# Nanobody substitutions against a Helicobacter short-chain dehydrogenase/reductase

Sequence of the target, a short-chain dehydrogenase/reductase from Helicobacter: MANSGVKMGGDSISVAITGASSGIGRALALEFAKNHKSITLHIAGRNEARLQESKEQILLCNPTAKVLLQCFDVSSEKAVKQWCENIFQSRVDIVIMNAGVAMGEEQSAAKHSEICKINALGVAFGSFYALESMSRQEVISGKRGQIVFISSIAALLALPNAPSYSASKIFVKTLGESLSVGQSEVCVTTICPGFIRTPLTQFIHPLVPQMSVESAVRKMYKVIIKGRRYYAFPWWLAFGARFYNILPFWFKRAFVRMFHTMGSL

Sequence of the starting nanobody (VHH): QVQLQESGGGLVQAGGSLRLSCAASGSLSDFIIMGWYRQAPGKEREFVAAISRSGGTNYADSVKGRFTISRDNAKNTVYLQMNSLKPEDTAVYYCAVQPRDRDVGLYWGQGTQVTVSS

Predicted structure:
């Protein structure tokens, strides 16, 4: 039976990550660097200085890594296409669509637009151009490549204070699941993490449980390497979200009003 | 286009100390990472320590607390202070550097022998 993912550690591997200048994306890049002696990392983000920090940290933990960076905005389809053309001049085994922005305190229409452009359209651009390029790659261990979507538990919930964020994450989840059903030679992995303690989540109520970046990234890494098609964690939050979604609207509205008095979600 | 000059190796008794130096010269002068690897007879080359241009450090578990890496960016020189040496630290120690502007891997020195007698 052919391996559904890339080969486990010790082998040469090439990984591309959007949103790698900080947070989850940087931590994922570091996790891959720690676990693969021979690795090429294509890291992308909007802030070149922060990408250079990521490169320095990666090289510190794995000095033999080849780290290539490009600074661009994933909301530009042209920039994403050019990035894919550049990185796929050699084989890329895994592309991780992680770039995203949170709602935060700003509630403007402009902020909602930014979220849609980055979290939904940017992911779509990246995934389709990466898929197109992977279709021309050689089959290795049963795969031409792997595309990873970083969605969220917010894809499973209609968050009242972050409607564009929830909508963008269900867009990503549905896109990933649809591509996964339709692909046999490209592995498509969709990950829905719970709340992770990052700069993007610093304004979430302190009593809402949040996982450390390190713990979340170790789980994500294992899921990606195993080539799983879908993973939501923590399991109890994913289960609760699915149960909540079968409830009638009047109950959901009452529940949301209670949470507004306790904090933001 | 990098030449690495290692020094400071030699014979030392267990529990002793040595300080390795590696000066980088040539047309490349901006190194994002400088570090040390070692290779014992019959074994694969293994990571020992690395230091970034900003001063962040990383150590192999086998040397943590005993070895200290430092660098002088103005002299393009990396140092490895090796304390509490053990016979299993006996190896050829290689200096390695990575330029900021290159995507190629490490540039390697010729190596310096460290021998720890019991």
């Amino acid at each position: 039976m052919a391996n559904s993912g890339v080969k486990m550690g010790g082998d040469s591997i090439s990984v591309a990550i959007t949103g790698a200048s900080s947070g989850i994306g940087r931590a994922l890049a570091l996790e891959f660097a720690k676990n693969h002696k021979s690795i090429t990392l294509h890291i992308a983000g909007r802030n070149e200085a922060r990408l250079q920090e990521s490169k320095e940290q990666i090289l510190l933990c794995n000095p033999t890594a080849k780290v290539l960076l490009q600074c661009f905005d994933v909301s530009s389809e042209k920039a994403v296409k050019q990035w894919c053309e550049n990185i796929f001049q050699s084989r890329v085994d895994i592309v991780i669509m992680n770039a995203g922005v949170a709602m935060g305190e700003e509630q403007s229409a402009a902020k909602h637009s930014e979220i849609c452009k980055i979290n939904a359209l940017g992911v779509a651009f990246g995934s389709f151009y990466a898929l197109e390029s992977m279709s021309r790659q050689e089959v290795i261990s049963g795969k031409r490549g792997q595309i990873v979507f970083i969605s969220s538990i917010a894809a499973l919930l209609a968050l009242p204070n972050a409607p564009s964020y929830s909508a963008s994450k269900i867009f990503v989840k549905t896109l990933g699941e649809s591509l996964s059903v339709g692909q046999s030679e490209v592995c498509v992995t969709t990950i829905c993490p719970g709340f992770i303690r990052t700069p993007l989540t610093q304004f979430i109520h302190p009593l809402v449980p949040q996982m450390s970046v390190e713990s979340a990234v170790r789980k994500m890494y294992k899921v990606i390497i195993k080539g799983r098609r879908y993973y939501a964690f923590p399991w109890w939050l994913a289960f609760g979200a699915r149960f909540y979604n079968i409830l009638p609207f009047w109950f959901k509205r009452a529940f949301v009003r209670m949470f507004h008095t306790m904090g933001s979600l | 286009q990098v030449q690495l000059q290692e020094s400071g190796g030699g014979l030392v008794q267990a529990g002793g100390s040595l300080r390795l130096s590696c000066a980088a010269s040539g047309s490349l002068s901006d190194f994002i990472i400088m570090g040390w690897y070692r290779q014992a007879p019959g074994k694969e080359r293994e990571f020992v320590a690395a230091i970034s241009r900003s001063g962040g450090t990383n150590y192999a578990d086998s040397v943590k607390g005993r070895f200290t890496i430092s660098r002088d960016n103005a002299k393009n020189t990396v140092y490895l202070q090796m304390n509490s040496l053990k016979p299993e630290d006996t190896a050829v120690y290689y200096c390695a550097v990575q330029p900021r502007d290159r995507d190629v891997g490490l540039y390697w020195g010729q190596g310096t022998q460290v021998t720890v007698s019991s």

The site ran from a target helix bearing K55, E56, L59 and L60, through a loop at P63 to A65, into a strand at K66 to L68. The nanobody's CDR1 and CDR2 lay against the helix, while CDR3 reached from the helix to the loop and strand. Residues are numbered sequentially along each chain, not by an antibody scheme.

All structures and changes in binding described here were computed, and none was measured. Each variant was built on the running best, initially the starting nanobody, and compared with it.

## 1. S54K + L106A

In CDR2, S54 hydrogen-bonded to target E56 through both its backbone and its hydroxyl. In CDR3, L106 packed against target P63.

Replacing them with lysine and alanine was predicted to weaken binding, and the starting design was kept. The variant had no reliable placement on the target. Lysine may have been too long to reproduce serine's close hydrogen bonding, despite a charge complementary to E56, and alanine offered less nonpolar surface. Either substitution could have been responsible.

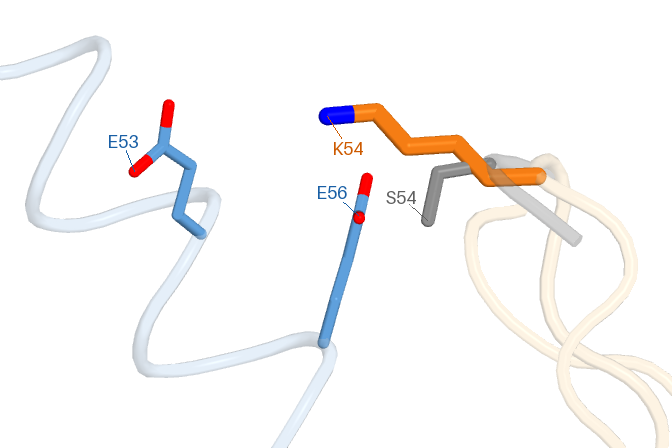
S54K near target E53 and E56, with the old side chain in gray, the new one in orange and target residues in blue. Here and below, any dashes link polar atoms that lie close in one sampled model; only those that persist from model to model count as bonds in the text.

## 2. D103N

The CDR3 residue D103 rested against K66 and L68 on the target strand. Asparagine kept its size but removed its charge.

Predicted binding strengthened, and D103N became the running best. N103 still packed on L68 and formed a hydrogen bond to the backbone of target L69. Elsewhere, framework residue F47 gained contact with target P63, and binder S52 hydrogen-bonded to E56. A neutral amide, able to donate a hydrogen bond, probably suited this leucine-bearing stretch better than a carboxylate.

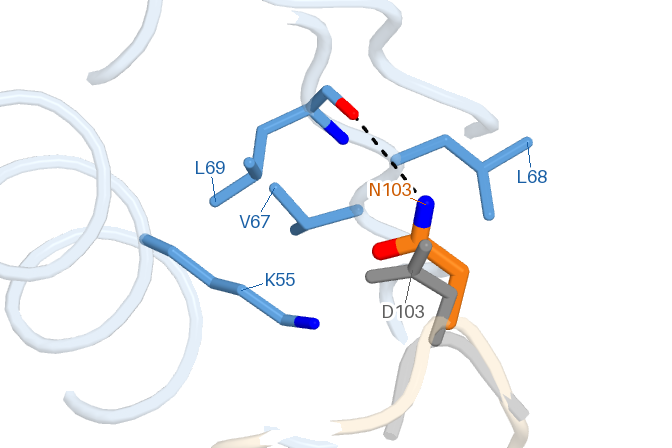
D103N beside target K55, V67, L68 and L69, with the old binder superimposed on the new pose.

## 3. N103P

This variant placed proline at the same CDR3 position, where N103 touched target L68 and bonded to the L69 backbone.

The substitution was predicted to weaken binding greatly and was not retained. No dependable pose emerged. Proline cannot donate a hydrogen bond and restricts the backbone, so in this sequence it may have left CDR3 poorly anchored.

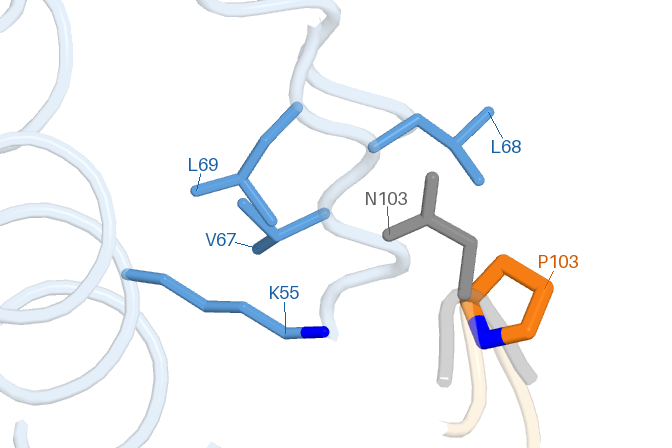
N103P shown with target K55, V67, L68 and L69.

## 4. N58E

In CDR2, N58 packed on target L60 and hydrogen-bonded to its backbone near the end of the helix.

With glutamate there, predicted binding fell sharply, so N58 stayed. The position of the nanobody became uncertain. Helix ends of this kind expose backbone carbonyls, which an amide can satisfy but a carboxylate cannot, and this was a plausible cause.

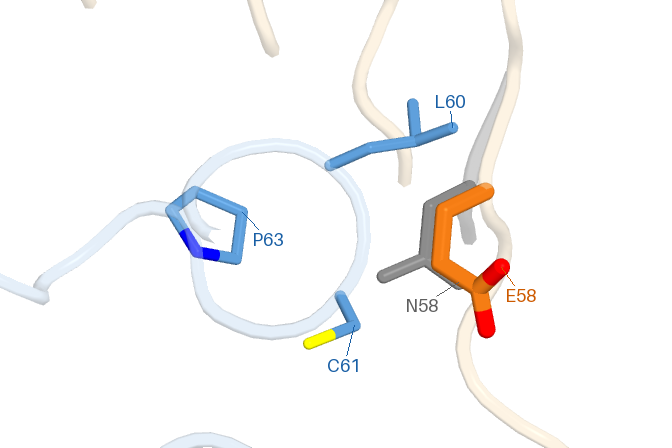
N58E shown with target L60, C61 and P63.

## 5. R53N

Binder R53, in CDR2, contacted target E56 through a backbone hydrogen bond.

Asparagine was predicted to weaken binding and was not adopted. N53 made the same backbone bond, so the contacts did not explain the result. Loss of positive charge near the acidic E56 was one possibility.

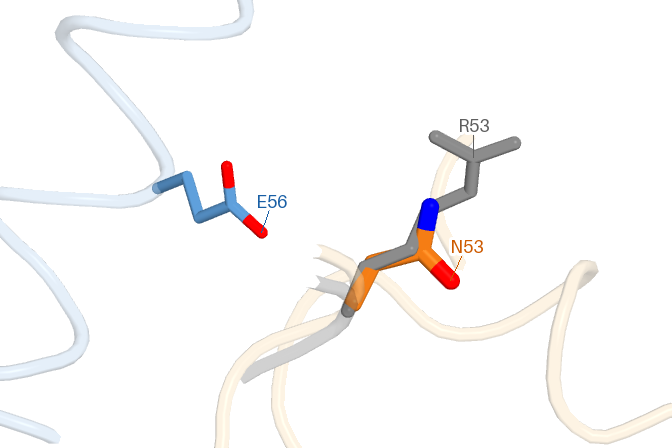
R53N shown with target E56.

## 6. Q98Y

In the running best, the CDR3 residue Q98 only grazed target K55 and L59.

Tyrosine left predicted binding essentially unchanged, and glutamine was kept. Y98 packed on L59 and hydrogen-bonded to the backbone of target A65, while binder R100 made a backbone hydrogen bond to K55. The position could evidently accommodate a larger side chain, although these added contacts brought no net benefit.

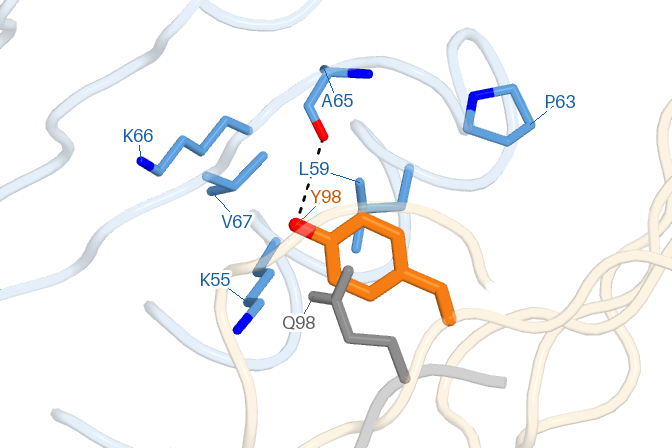
Q98Y among target K55, L59, P63, A65, K66 and V67.

## 7. S52V + R100K

Binder S52, in CDR2, packed against target E56 and hydrogen-bonded to it. In CDR3, R100 made a backbone hydrogen bond to target Q52.

The pair was predicted to weaken binding, and neither substitution was carried forward. V52 packed on E56 and L60 without the hydrogen bond, and K100 only brushed target Q52. Binder V104 gained contact with K66 and L68, but binder I33 lost its packing on L60. The new nonpolar contacts apparently did not compensate for what was lost, though the two substitutions could not be assessed separately.

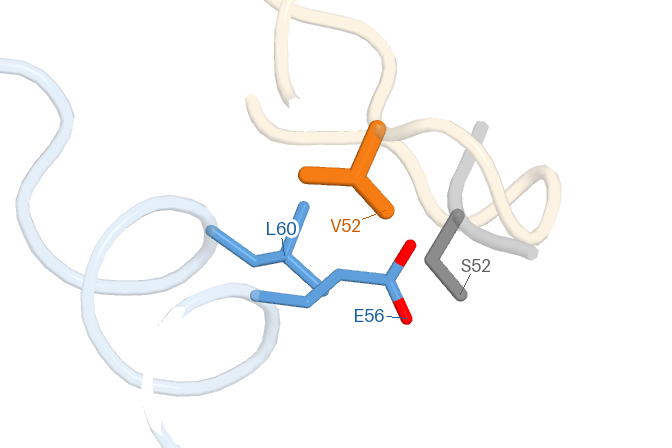
S52V shown with target E56 and L60.

## 8. Q98R + N103P

Both substitutions lay in CDR3. Q98 had marginal contact with target K55 and L59, and N103 packed on L68 and bonded to the L69 backbone.

Together they were predicted to strengthen binding, giving a new running best. R98 packed on L59 and hydrogen-bonded to the backbone of target P63 and A65. P103 kept the L68 contact without the bond to L69, and binder V104 settled against K66.

Because N103P alone had fared so poorly in the same background, arginine appeared to make the difference. Its long side chain could lie along L59 and present several donors to the loop's carbonyls, perhaps anchoring CDR3 in a shape that tolerated proline. Q98R was not tested alone, so whether proline helped remained unknown.

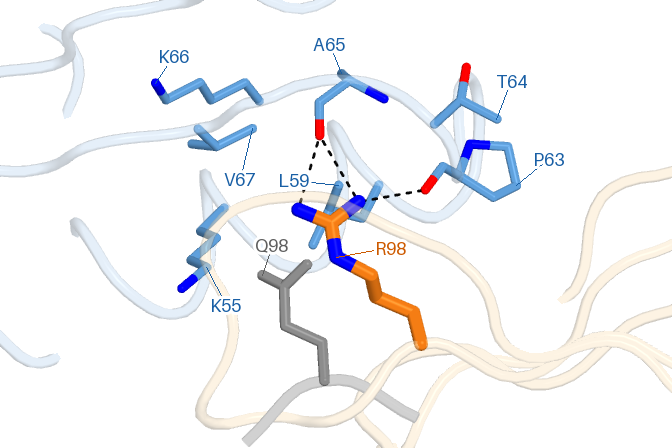
Q98R among target K55, L59, P63, T64, A65, K66 and V67.

## 9. T57L

Binder T57, in CDR2, lay at the edge of the interface and scarcely touched target L60.

Leucine made no appreciable difference to predicted binding, so threonine stayed. L57 was no more engaged with L60, and the backbone bond from binder R53 to E56 disappeared. Added hydrophobicity probably achieved little because the side chain remained peripheral.

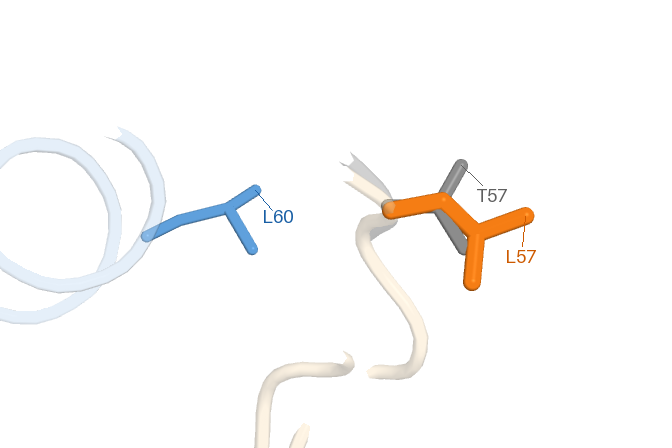
T57L shown with target L60.

## 10. R53S + G56R

Two CDR2 residues were replaced: R53, whose backbone bonded to target E56, and G56, which lightly touched target L60.

A large loss of binding was predicted, and the running best stood. The variant could not be placed with confidence. Arginine may have crowded the helix or distorted a turn that relied on glycine's flexibility. However, replacing R53 had already been unfavorable in variant 5, so either substitution could have contributed.

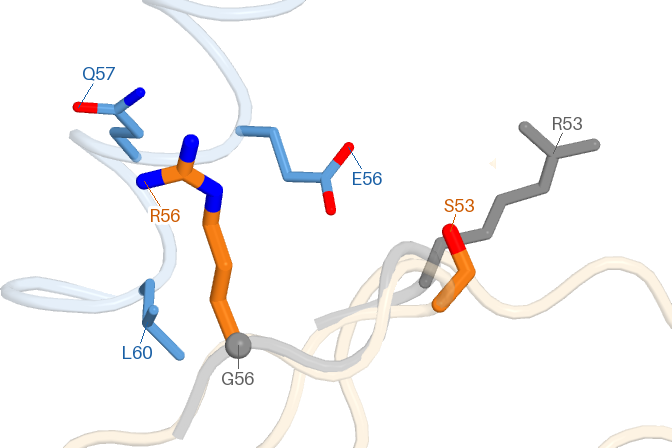
G56R and R53S near target E56, Q57 and L60, with the variant superimposed on the earlier design's pose.

## 11. I32A + N58G

In CDR1, I32 packed across target K55, E56 and L59. In CDR2, N58 packed on L60 and bonded to its backbone.

Truncating both was predicted to weaken binding severely, and both original residues were kept. No credible pose was obtained. The likely cause was the removal of side chains that held the helix at separate points, although the share of each was unresolved.

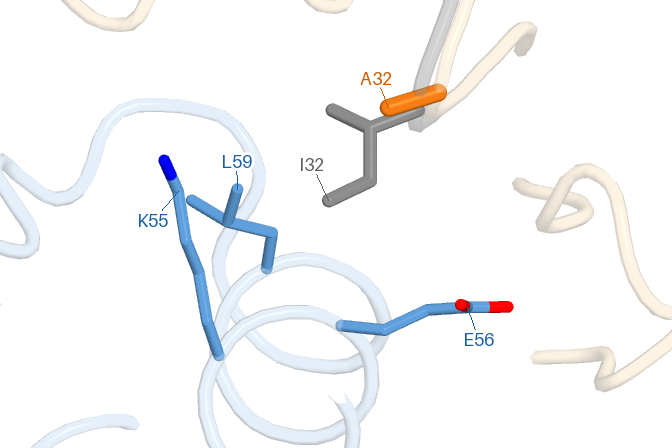
I32A near target K55, E56 and L59, with the variant superimposed on the earlier design's pose.

## 12. A50L

The small CDR2 residue A50 made only slight contact with target L60.

Predicted binding was much weaker with leucine, which was discarded. L50 packed on target P63, but the pose shifted and binder I33 and F47 both lost their contacts with that proline. The larger side chain seemed to displace existing packing instead of filling an empty space.

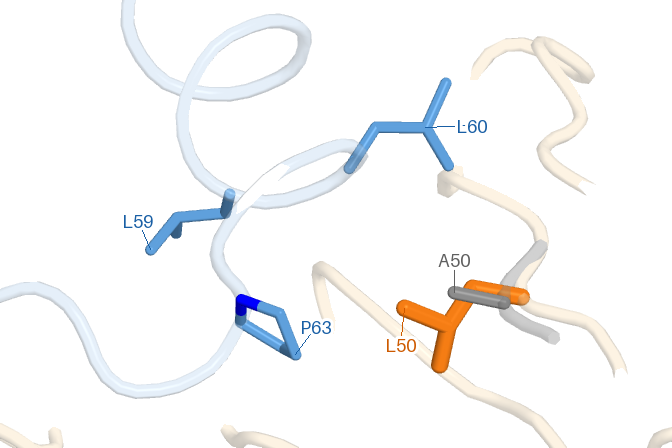
A50L shown with target L59, L60 and P63.

## 13. V104E

In CDR3, V104 packed against K66 on the target strand.

Glutamate was predicted to strengthen binding, and this variant became the running best. E104 preserved the packing and added a salt bridge to K66, although binder R53 lost its backbone bond to E56. Glutamate probably suited the lysine because it could lie along the aliphatic stem while pairing with the charged tip.

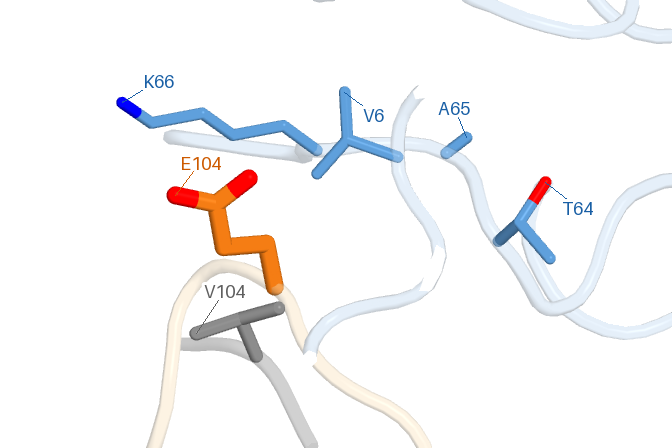
V104E shown with target V6, T64, A65 and K66.

## 14. S54Y

The CDR2 residue S54 still hydrogen-bonded to target E56 through its backbone and side chain.

Tyrosine caused a steep drop in predicted binding, so serine was retained. Y54 packed on E56 but kept none of that hydrogen bonding. Its hydroxyl probably sat too far from the backbone to replace serine's. Consistent with variant 1, this position appeared to need a short polar residue.

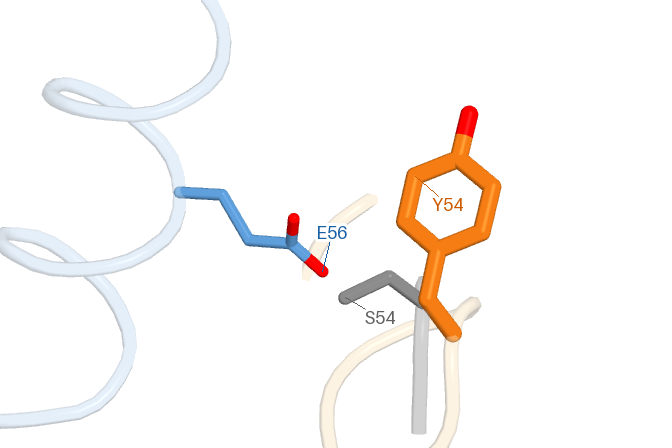
S54Y shown with target E56.

## 15. R53K + L106K

By this stage, R53 in CDR2 was only just in contact with target E56, while L106 in CDR3 packed on target P63 and T64.

The two lysines were predicted to weaken binding substantially and were not kept. K53 remained marginal, K106 barely reached P63, and binder I33 also lost contact with P63. A new hydrogen bond from binder R100 to target Q52 did not compensate. The contacts pointed to disrupted nonpolar packing around P63, but an effect of R53K could not be excluded.

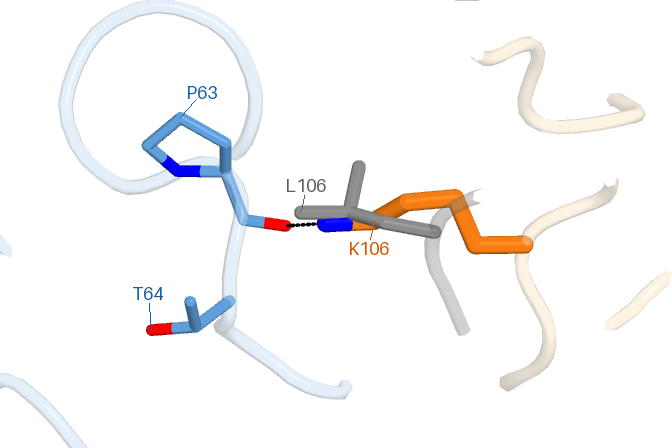
L106K shown with target P63 and T64.

## 16. I33F

In CDR1, I33 packed against a nonpolar patch formed by target L59, L60 and P63.

Phenylalanine was predicted to weaken binding markedly, leaving the running best unchanged. The variant had no well-defined pose. Since both residues are hydrophobic, shape was the likelier problem: the rigid ring may not have fitted the space occupied by isoleucine.

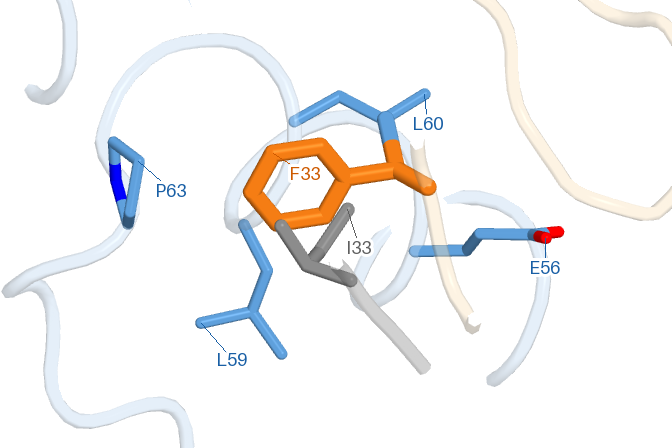
I33F shown with target E56, L59, L60 and P63.

## The final design

Variant 13 was the best overall, with this sequence: QVQLQESGGGLVQAGGSLRLSCAASGSLSDFIIMGWYRQAPGKEREFVAAISRSGGTNYADSVKGRFTISRDNAKNTVYLQMNSLKPEDTAVYYCAVRPRDRPEGLYWGQGTQVTVSS

It differed from the start by Q98R + D103P + V104E, all in CDR3, with position 103 reached by way of asparagine. Its predicted binding was far stronger than that of the starting nanobody, and its interface was modelled with confidence. In this complex, P103 packed on target K66 and L68, and its backbone hydrogen-bonded to that of V67.

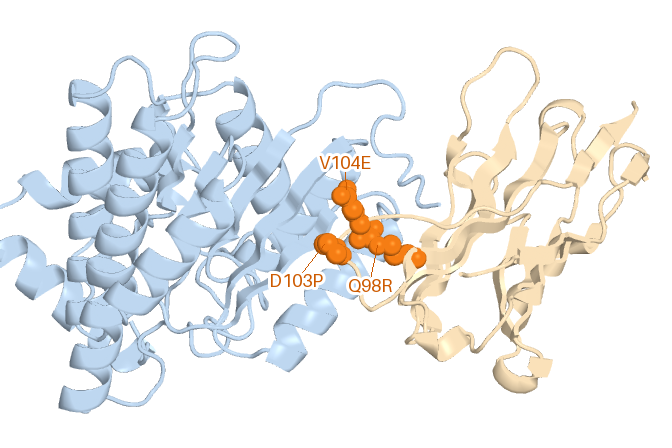
The final complex, with the target in pale blue, the binder in pale orange and the side chains that differ from the start as orange spheres.

## What the target wants from a binder

On the target helix and the adjacent P63, the predictions favored closely fitted nonpolar packing bordered by precise hydrogen bonds. Binder I32 and I33 covered the helix, while I33, F47 and L106 gathered around P63, with a small A50 leaving them room. Short hydroxyl side chains at binder positions 52 and 54 engaged target E56, and the amide of N58 met the L60 backbone. Support for I32, S52 and L106 came from contacts and paired substitutions only.

Along the target loop and strand, the predictions favored a long hydrogen-bond donor, arginine, at binder position 98 and glutamate at 104 opposite K66. Position 103, beside target L68, did better uncharged, but proline there was favorable only in the company of R98.

The predictions argued against added bulk at binder positions 33, 50 and 54, and against an acid at 58. Variants that replaced R53, G56 or L106 also fared worse, although the individual causes were less certain. Extra contacts did not help when they displaced the packing on P63 or replaced the hydrogen bonding to E56.